# Designing a minibinder for an AraC-family transcriptional regulator

The target is an AraC-family transcriptional regulator from Alistipes indistinctus, or possibly one domain of it. Its site combines a strand available for backbone pairing with nearby loops and largely hydrophobic helix surfaces.

Target sequence: MIETPQTEEPDNFKCHVLIIAPEFLQNLNVDTKHMMPLFLKIATHPCLELSPDESRTLRNFIALIEQETLGEKTEFATDIVSSLISATIYKVGDILGNYLSEHPEVESPVHNRAGAYFKQFTQLLGEHYRRERSVGFYARQLCITPKYLTTLIKHISGKSVSDWIDSYVTLEAKTLLKYSNMSVQEIAYYLNFPNQSFFGSYFKRNTGMSPSQYKAKQ

Starting 65-residue binder: MSIYLYTFDSFEDLIEKIKELIEELKFDEILLIIIIIHKDGKFYLFVYINFKKGKPVLKDIKQYN

All structures and effects on binding here come from computation, not experiment. Each variant is built on the baseline, the best design so far. Target residues are labelled as such; all other residues, and all substitutions, are the binder's.

1. Q: True or false: S2E/Y4R/I30P/I36V binds less tightly than the baseline. A: False; predicted binding is roughly equal, so the baseline stays. E2 adds a hydrogen bond to target Y179, while R4 in the first strand stops packing against target I19. The shorter V36 still reaches target L58.

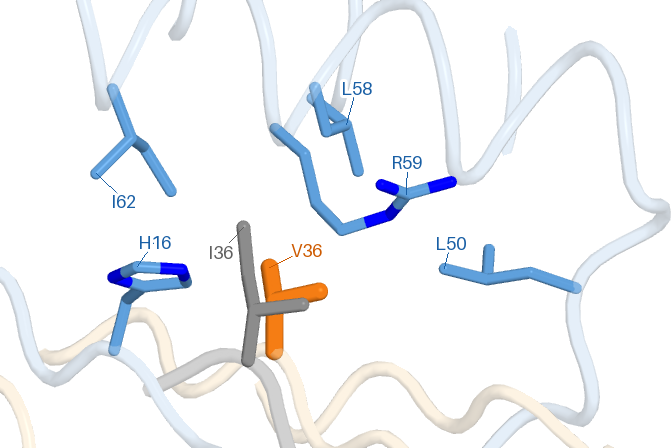
I36V beside target H16 and L58, with the old side chain gray, the new one orange and target residues blue. Throughout, dashed lines are the polar contacts of just the one model drawn; the description keeps to bonds found in a majority of the models.

2. Q: Does Y4D/D9R/S10F/I30M leave binding unchanged? A: Yes, modelled binding is essentially unchanged. In the binder's loops, R9 forms a salt bridge with target D11, F10 meets target E9 and M30 reaches target L171. These extra contacts bring no net benefit, and the substitutions are dropped.

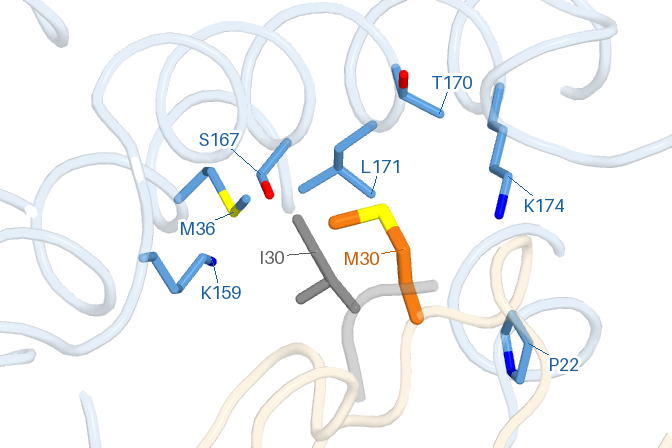
I30M near target S167 and L171.

3. Q: Does L5V/F8Y/S10P/K39R compromise recognition of the target? A: Yes, predicted recognition is severely compromised. In the first strand, V5 loses target L18, I62 and I65, while the other substituted positions keep their contacts. Proline might strain the loop before the first helix, but no single cause is isolated.

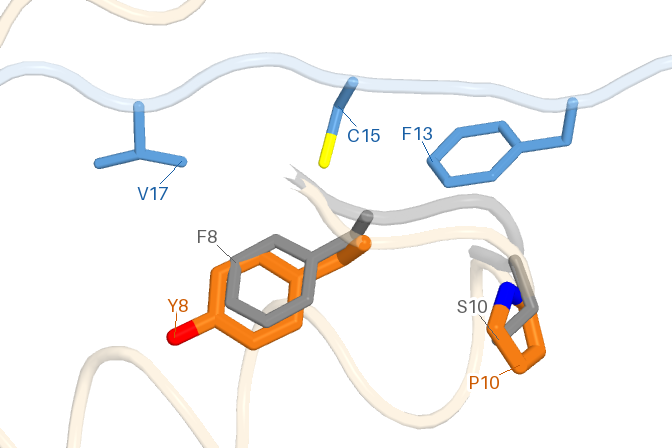
F8Y and S10P with target F13, C15 and V17.

4. Q: Say whether Y4I/F11L/L21M/I34E hurts or helps binding. A: It hurts predicted binding badly, and no reliable bound structure emerges. In the baseline's second strand, I34 lies against target L18 and V92. Burying a charge there is a plausible cause, though the other substitutions may contribute.

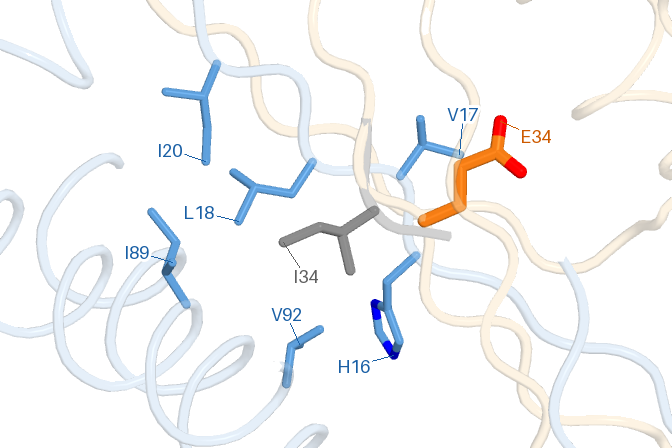
I34E laid onto the baseline's pose, near target L18 and V92.

5. Q: Does L5V/I30P/H38Y/F43R strengthen binding? A: Yes, it strengthens predicted binding and becomes the baseline. In the second strand, Y38 adds broad packing and a hydrogen bond to target R59, where histidine offered only backbone pairing. In the third, R43 gains a salt bridge with target E9. Together these probably outweigh the packing lost at V5 and P30.

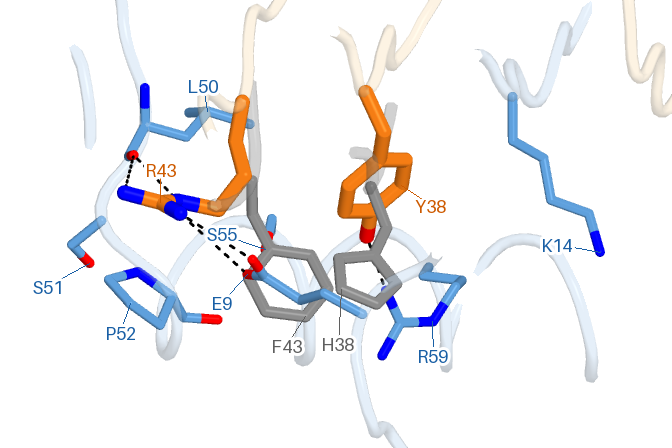
F43R and H38Y among target E9, K14, S55 and R59.

6. Q: True or false: L14I/Y38D/Y44F/F46V binds less tightly than the baseline. A: True, it is predicted to bind less tightly. D38 forms a salt bridge with target R59 but gives up the ring's broad packing. That loss may matter more than the contacts F44 and V46 gain with target C47.

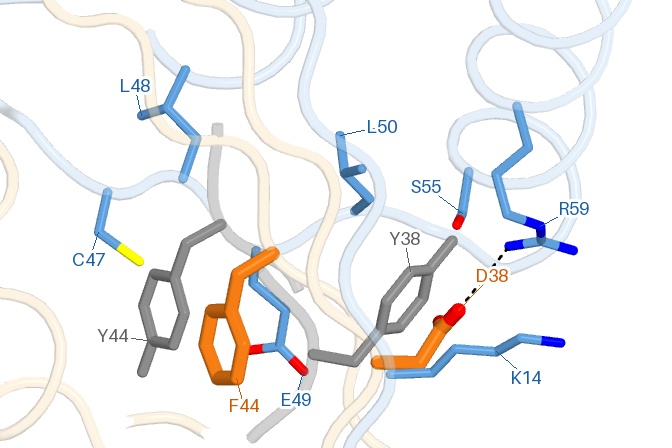
Y38D and Y44F with target K14, C47, E49 and R59.

7. Q: Does S2E/L31R/I36V/Y44R leave binding unchanged? A: No, computed binding goes up, making this the new baseline. Loop residue 31 trades target P22 for target I19, I20 and A21, while third-strand residue 44 moves from target E49 to target C47. S2E and I36V also appear in neutral variant 1, which suggests, without proving, that the arginines contribute.

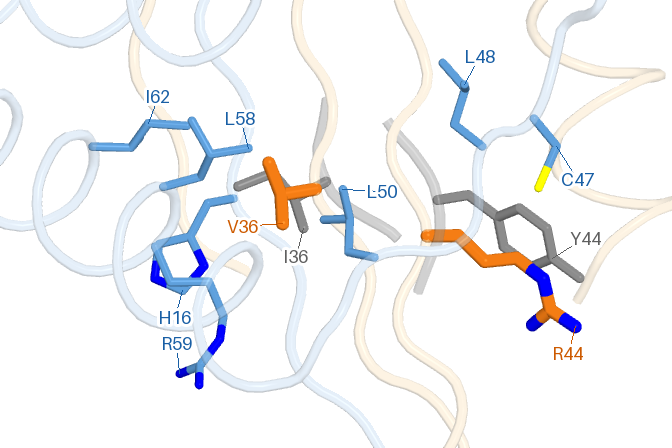
I36V and Y44R with target C47, L58 and R59.

8. Q: Does L14D/E29A/I33M/L45F compromise recognition? A: Yes, modelled recognition suffers greatly, leaving no trustworthy pose. In the baseline, L14 in the first helix covers target F13 and C15, and L45 sits among target L48, L50 and L58. Charge at the former position or bulk at the latter could disrupt the fit.

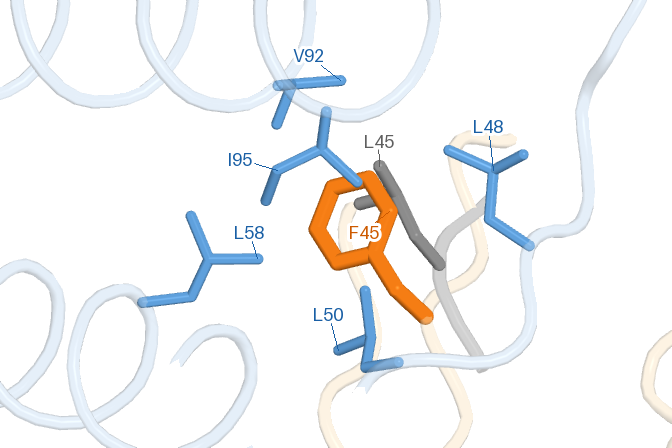
L45F among target L48, L50 and L58.

9. Q: Say whether E2S/F11Y/L32A/R43K hurts or helps binding. A: It hurts, according to the prediction. In the second strand, A32 no longer reaches target I89. K43 keeps the positive charge yet loses the salt bridge to target E9, so arginine's reach and shape may matter.

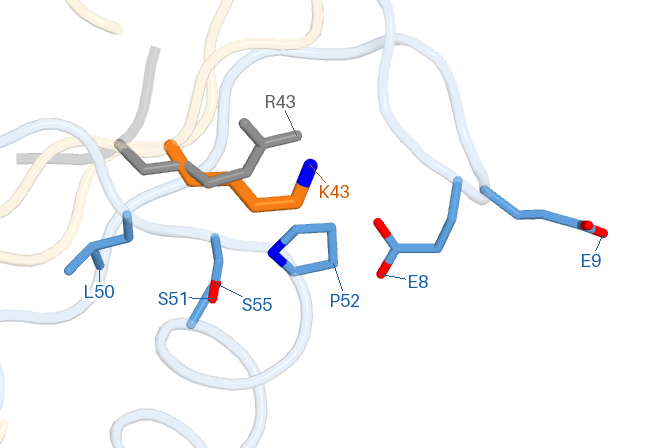
R43K near target E9, P52 and S55.

10. Q: Does F8W/F11V/L21M/V47L strengthen binding? A: No, predicted binding gets weaker. W8 and V11 keep their predecessors' partners, and third-strand L47 exchanges target F39 for target I42, V92 and L96. The contacts do not clearly explain the decline.

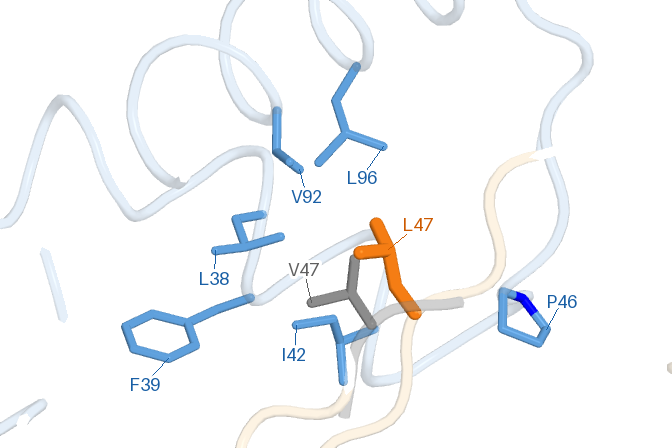
V47L among target F39, I42, V92 and L96.

11. Q: True or false: V36I/R43L/R44Y/V47P binds less tightly than the baseline. A: True, it is expected to bind far less tightly. Uncharged L43 loses the salt bridge to target E9. P47 still touches target F39, but proline lacks a backbone NH and may distort the third strand.

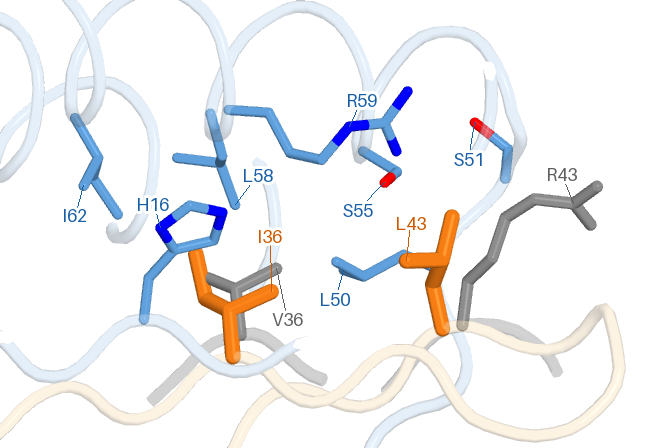
R43L and V36I with target L50, S55, L58 and I62.

12. Q: Does T7F/I33W/K39Q/L45V leave binding unchanged? A: No, predicted binding goes down sharply. F7 loses threonine's hydrogen bond to target E66, while V45 keeps its partners. W33 and Q39 pair with the backbone of target I20 and K14, normally the partners of L32 and Y38, suggesting that the second strand slips out of register.

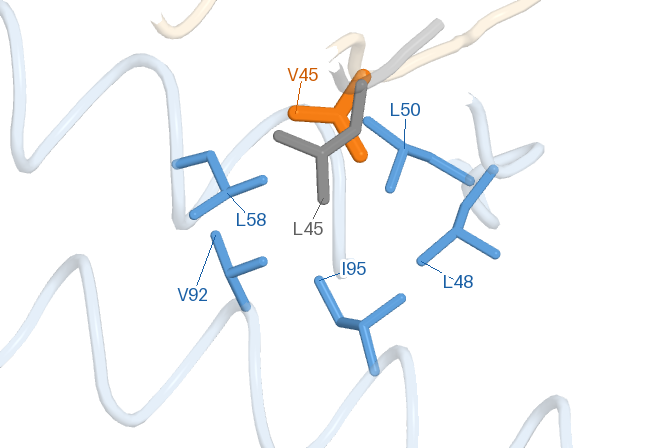
L45V among target L48, L50 and L58.

13. Q: Does R31Q/L32Y/V36L/I37V compromise recognition? A: Yes, computed recognition is compromised. Q31 only grazes the stretch that arginine covers, Y32 swaps target I89 for target F39, and V37 loses target C15. The second strand and its preceding loop probably fit less well.

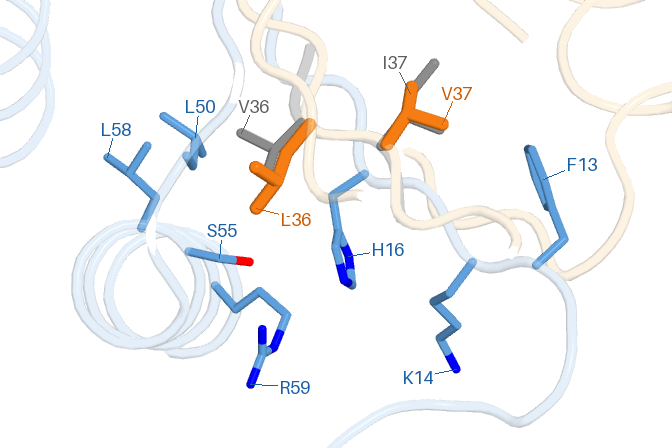
V36L and I37V with target F13, H16 and L58.

14. Q: Say whether V5L/L14I/R31G/I35F hurts or helps binding. A: It hurts predicted binding. L5 regains target L18, I62 and I65, but G31 has no side chain to lay against target I19, I20 and A21. That loss, or a more flexible loop, may outweigh the gain.

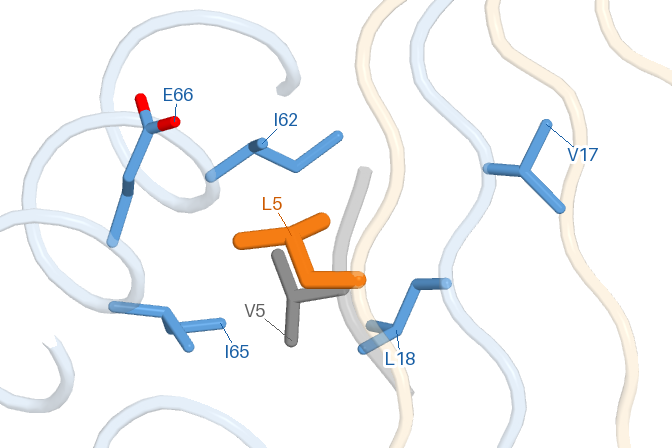
V5L beside target L18, I62, I65 and E66.

15. Q: Does I3K/E29Y/P30M/F51I strengthen binding? A: No, modelled binding weakens. In the first strand, K3 abandons target F24 and I85, a hydrophobic patch likely to disfavor charge, and neighboring E2 loses its backbone bond to target A21. New packing by M30 against target K159 and W164 does not compensate.

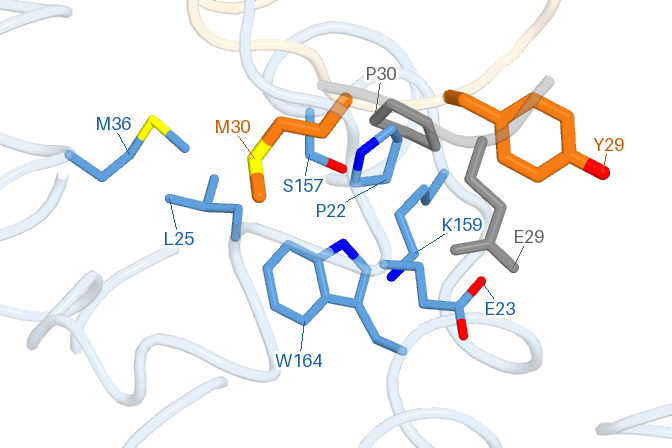
E29Y and P30M near target P22, K159 and W164.

16. Q: True or false: F8W/F11Y/L14K/R43W binds less tightly than the baseline. A: True; predicted binding is much weaker. The binder shifts, and Y11 and K14 in its first helix lose steady contact with the target. W43 also forfeits the salt bridge to target E9. Either loss could contribute.

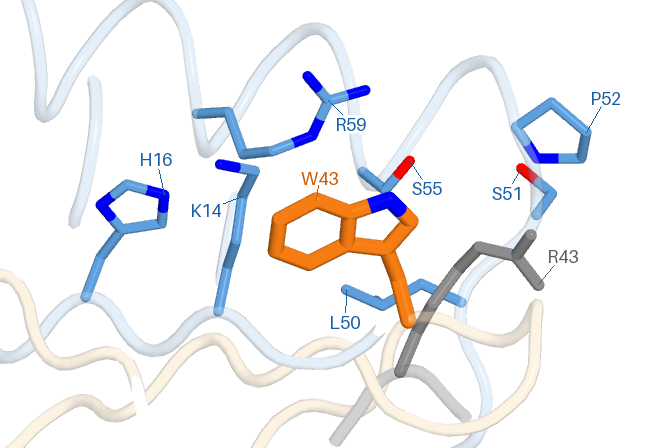
R43W near target H16, L50, S55 and R59.

17. Q: Does I37V/Y48V/K53S/Y64L leave binding unchanged? A: Yes, computed binding is about the same, and the baseline stays. V37 loses target C15 but keeps target F13, and L64 in the second helix still meets target C47. Positions 48 and 53 have little contact to lose, which may explain their tolerance.

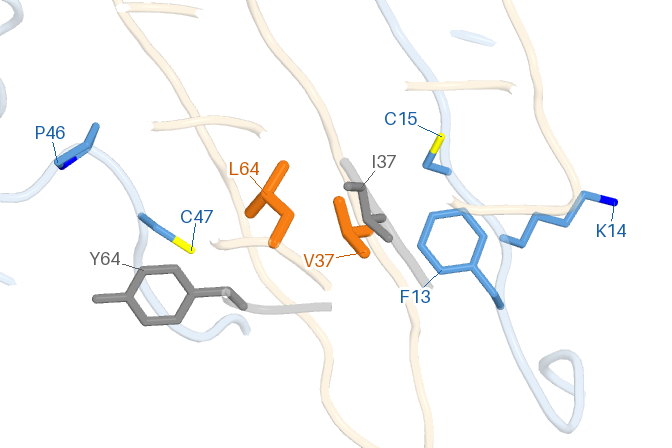
I37V and Y64L with target F13, C15 and C47.

18. Q: Does V5I/R31H/V47I/K53N compromise recognition? A: No, predicted recognition is largely unaffected, and the baseline is retained. H31 preserves arginine's packing partners, suggesting that contact matters more than charge here. I5 adds target L18 and I65, and I47 reaches target I42 and V92, without net gain.

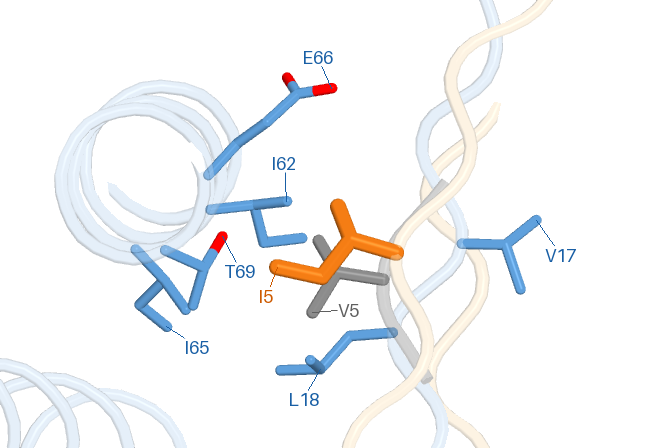
V5I beside target L18, I65 and E66.

The best design overall is variant 7, which carries S2E/L5V/I30P/L31R/I36V/H38Y/F43R/Y44R relative to the start. It is predicted to bind better than the starting design, with a confidently modelled interface.

Final sequence: MEIYVYTFDSFEDLIEKIKELIEELKFDEPRLIIIVIYKDGKRRLFVYINFKKGKPVLKDIKQYN

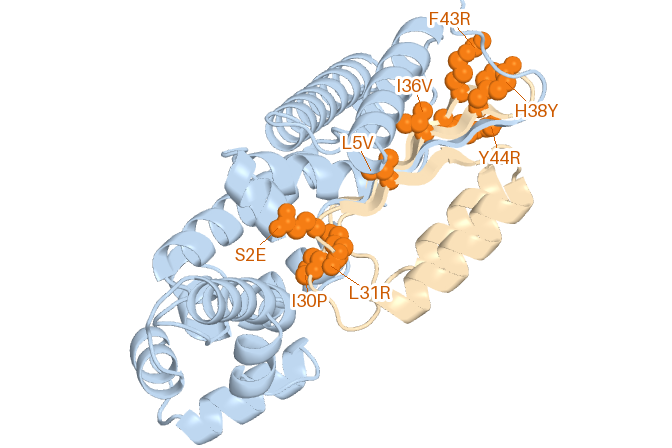
The final complex, with the target pale blue, the binder pale orange and side chains that differ from the start as orange spheres.

The predictions favor a binder whose first two strands pair along both sides of the target strand around residues 14–20, while its third pairs with target L48 and L50. Hydrophobic side chains support this framework: I3 against target F24 and I85; F8, F11 and L14 over the patch of target F13, C15 and V17; L32 and I34 against target I20 and L18; and L45 among the target's leucines.

They also favor tyrosine at 38 and arginine at 43, both near target E9, and a side chain at 31 that packs along target residues 19–21, as arginine or histidine does. Valine suffices at 5 and 36. Because substitutions come in groups, each preference is an inference. The likely changes to avoid are charge at 3, 14 or 34, a bulky ring at 33 and proline at 47. Extra contacts alone do not ensure better predicted binding.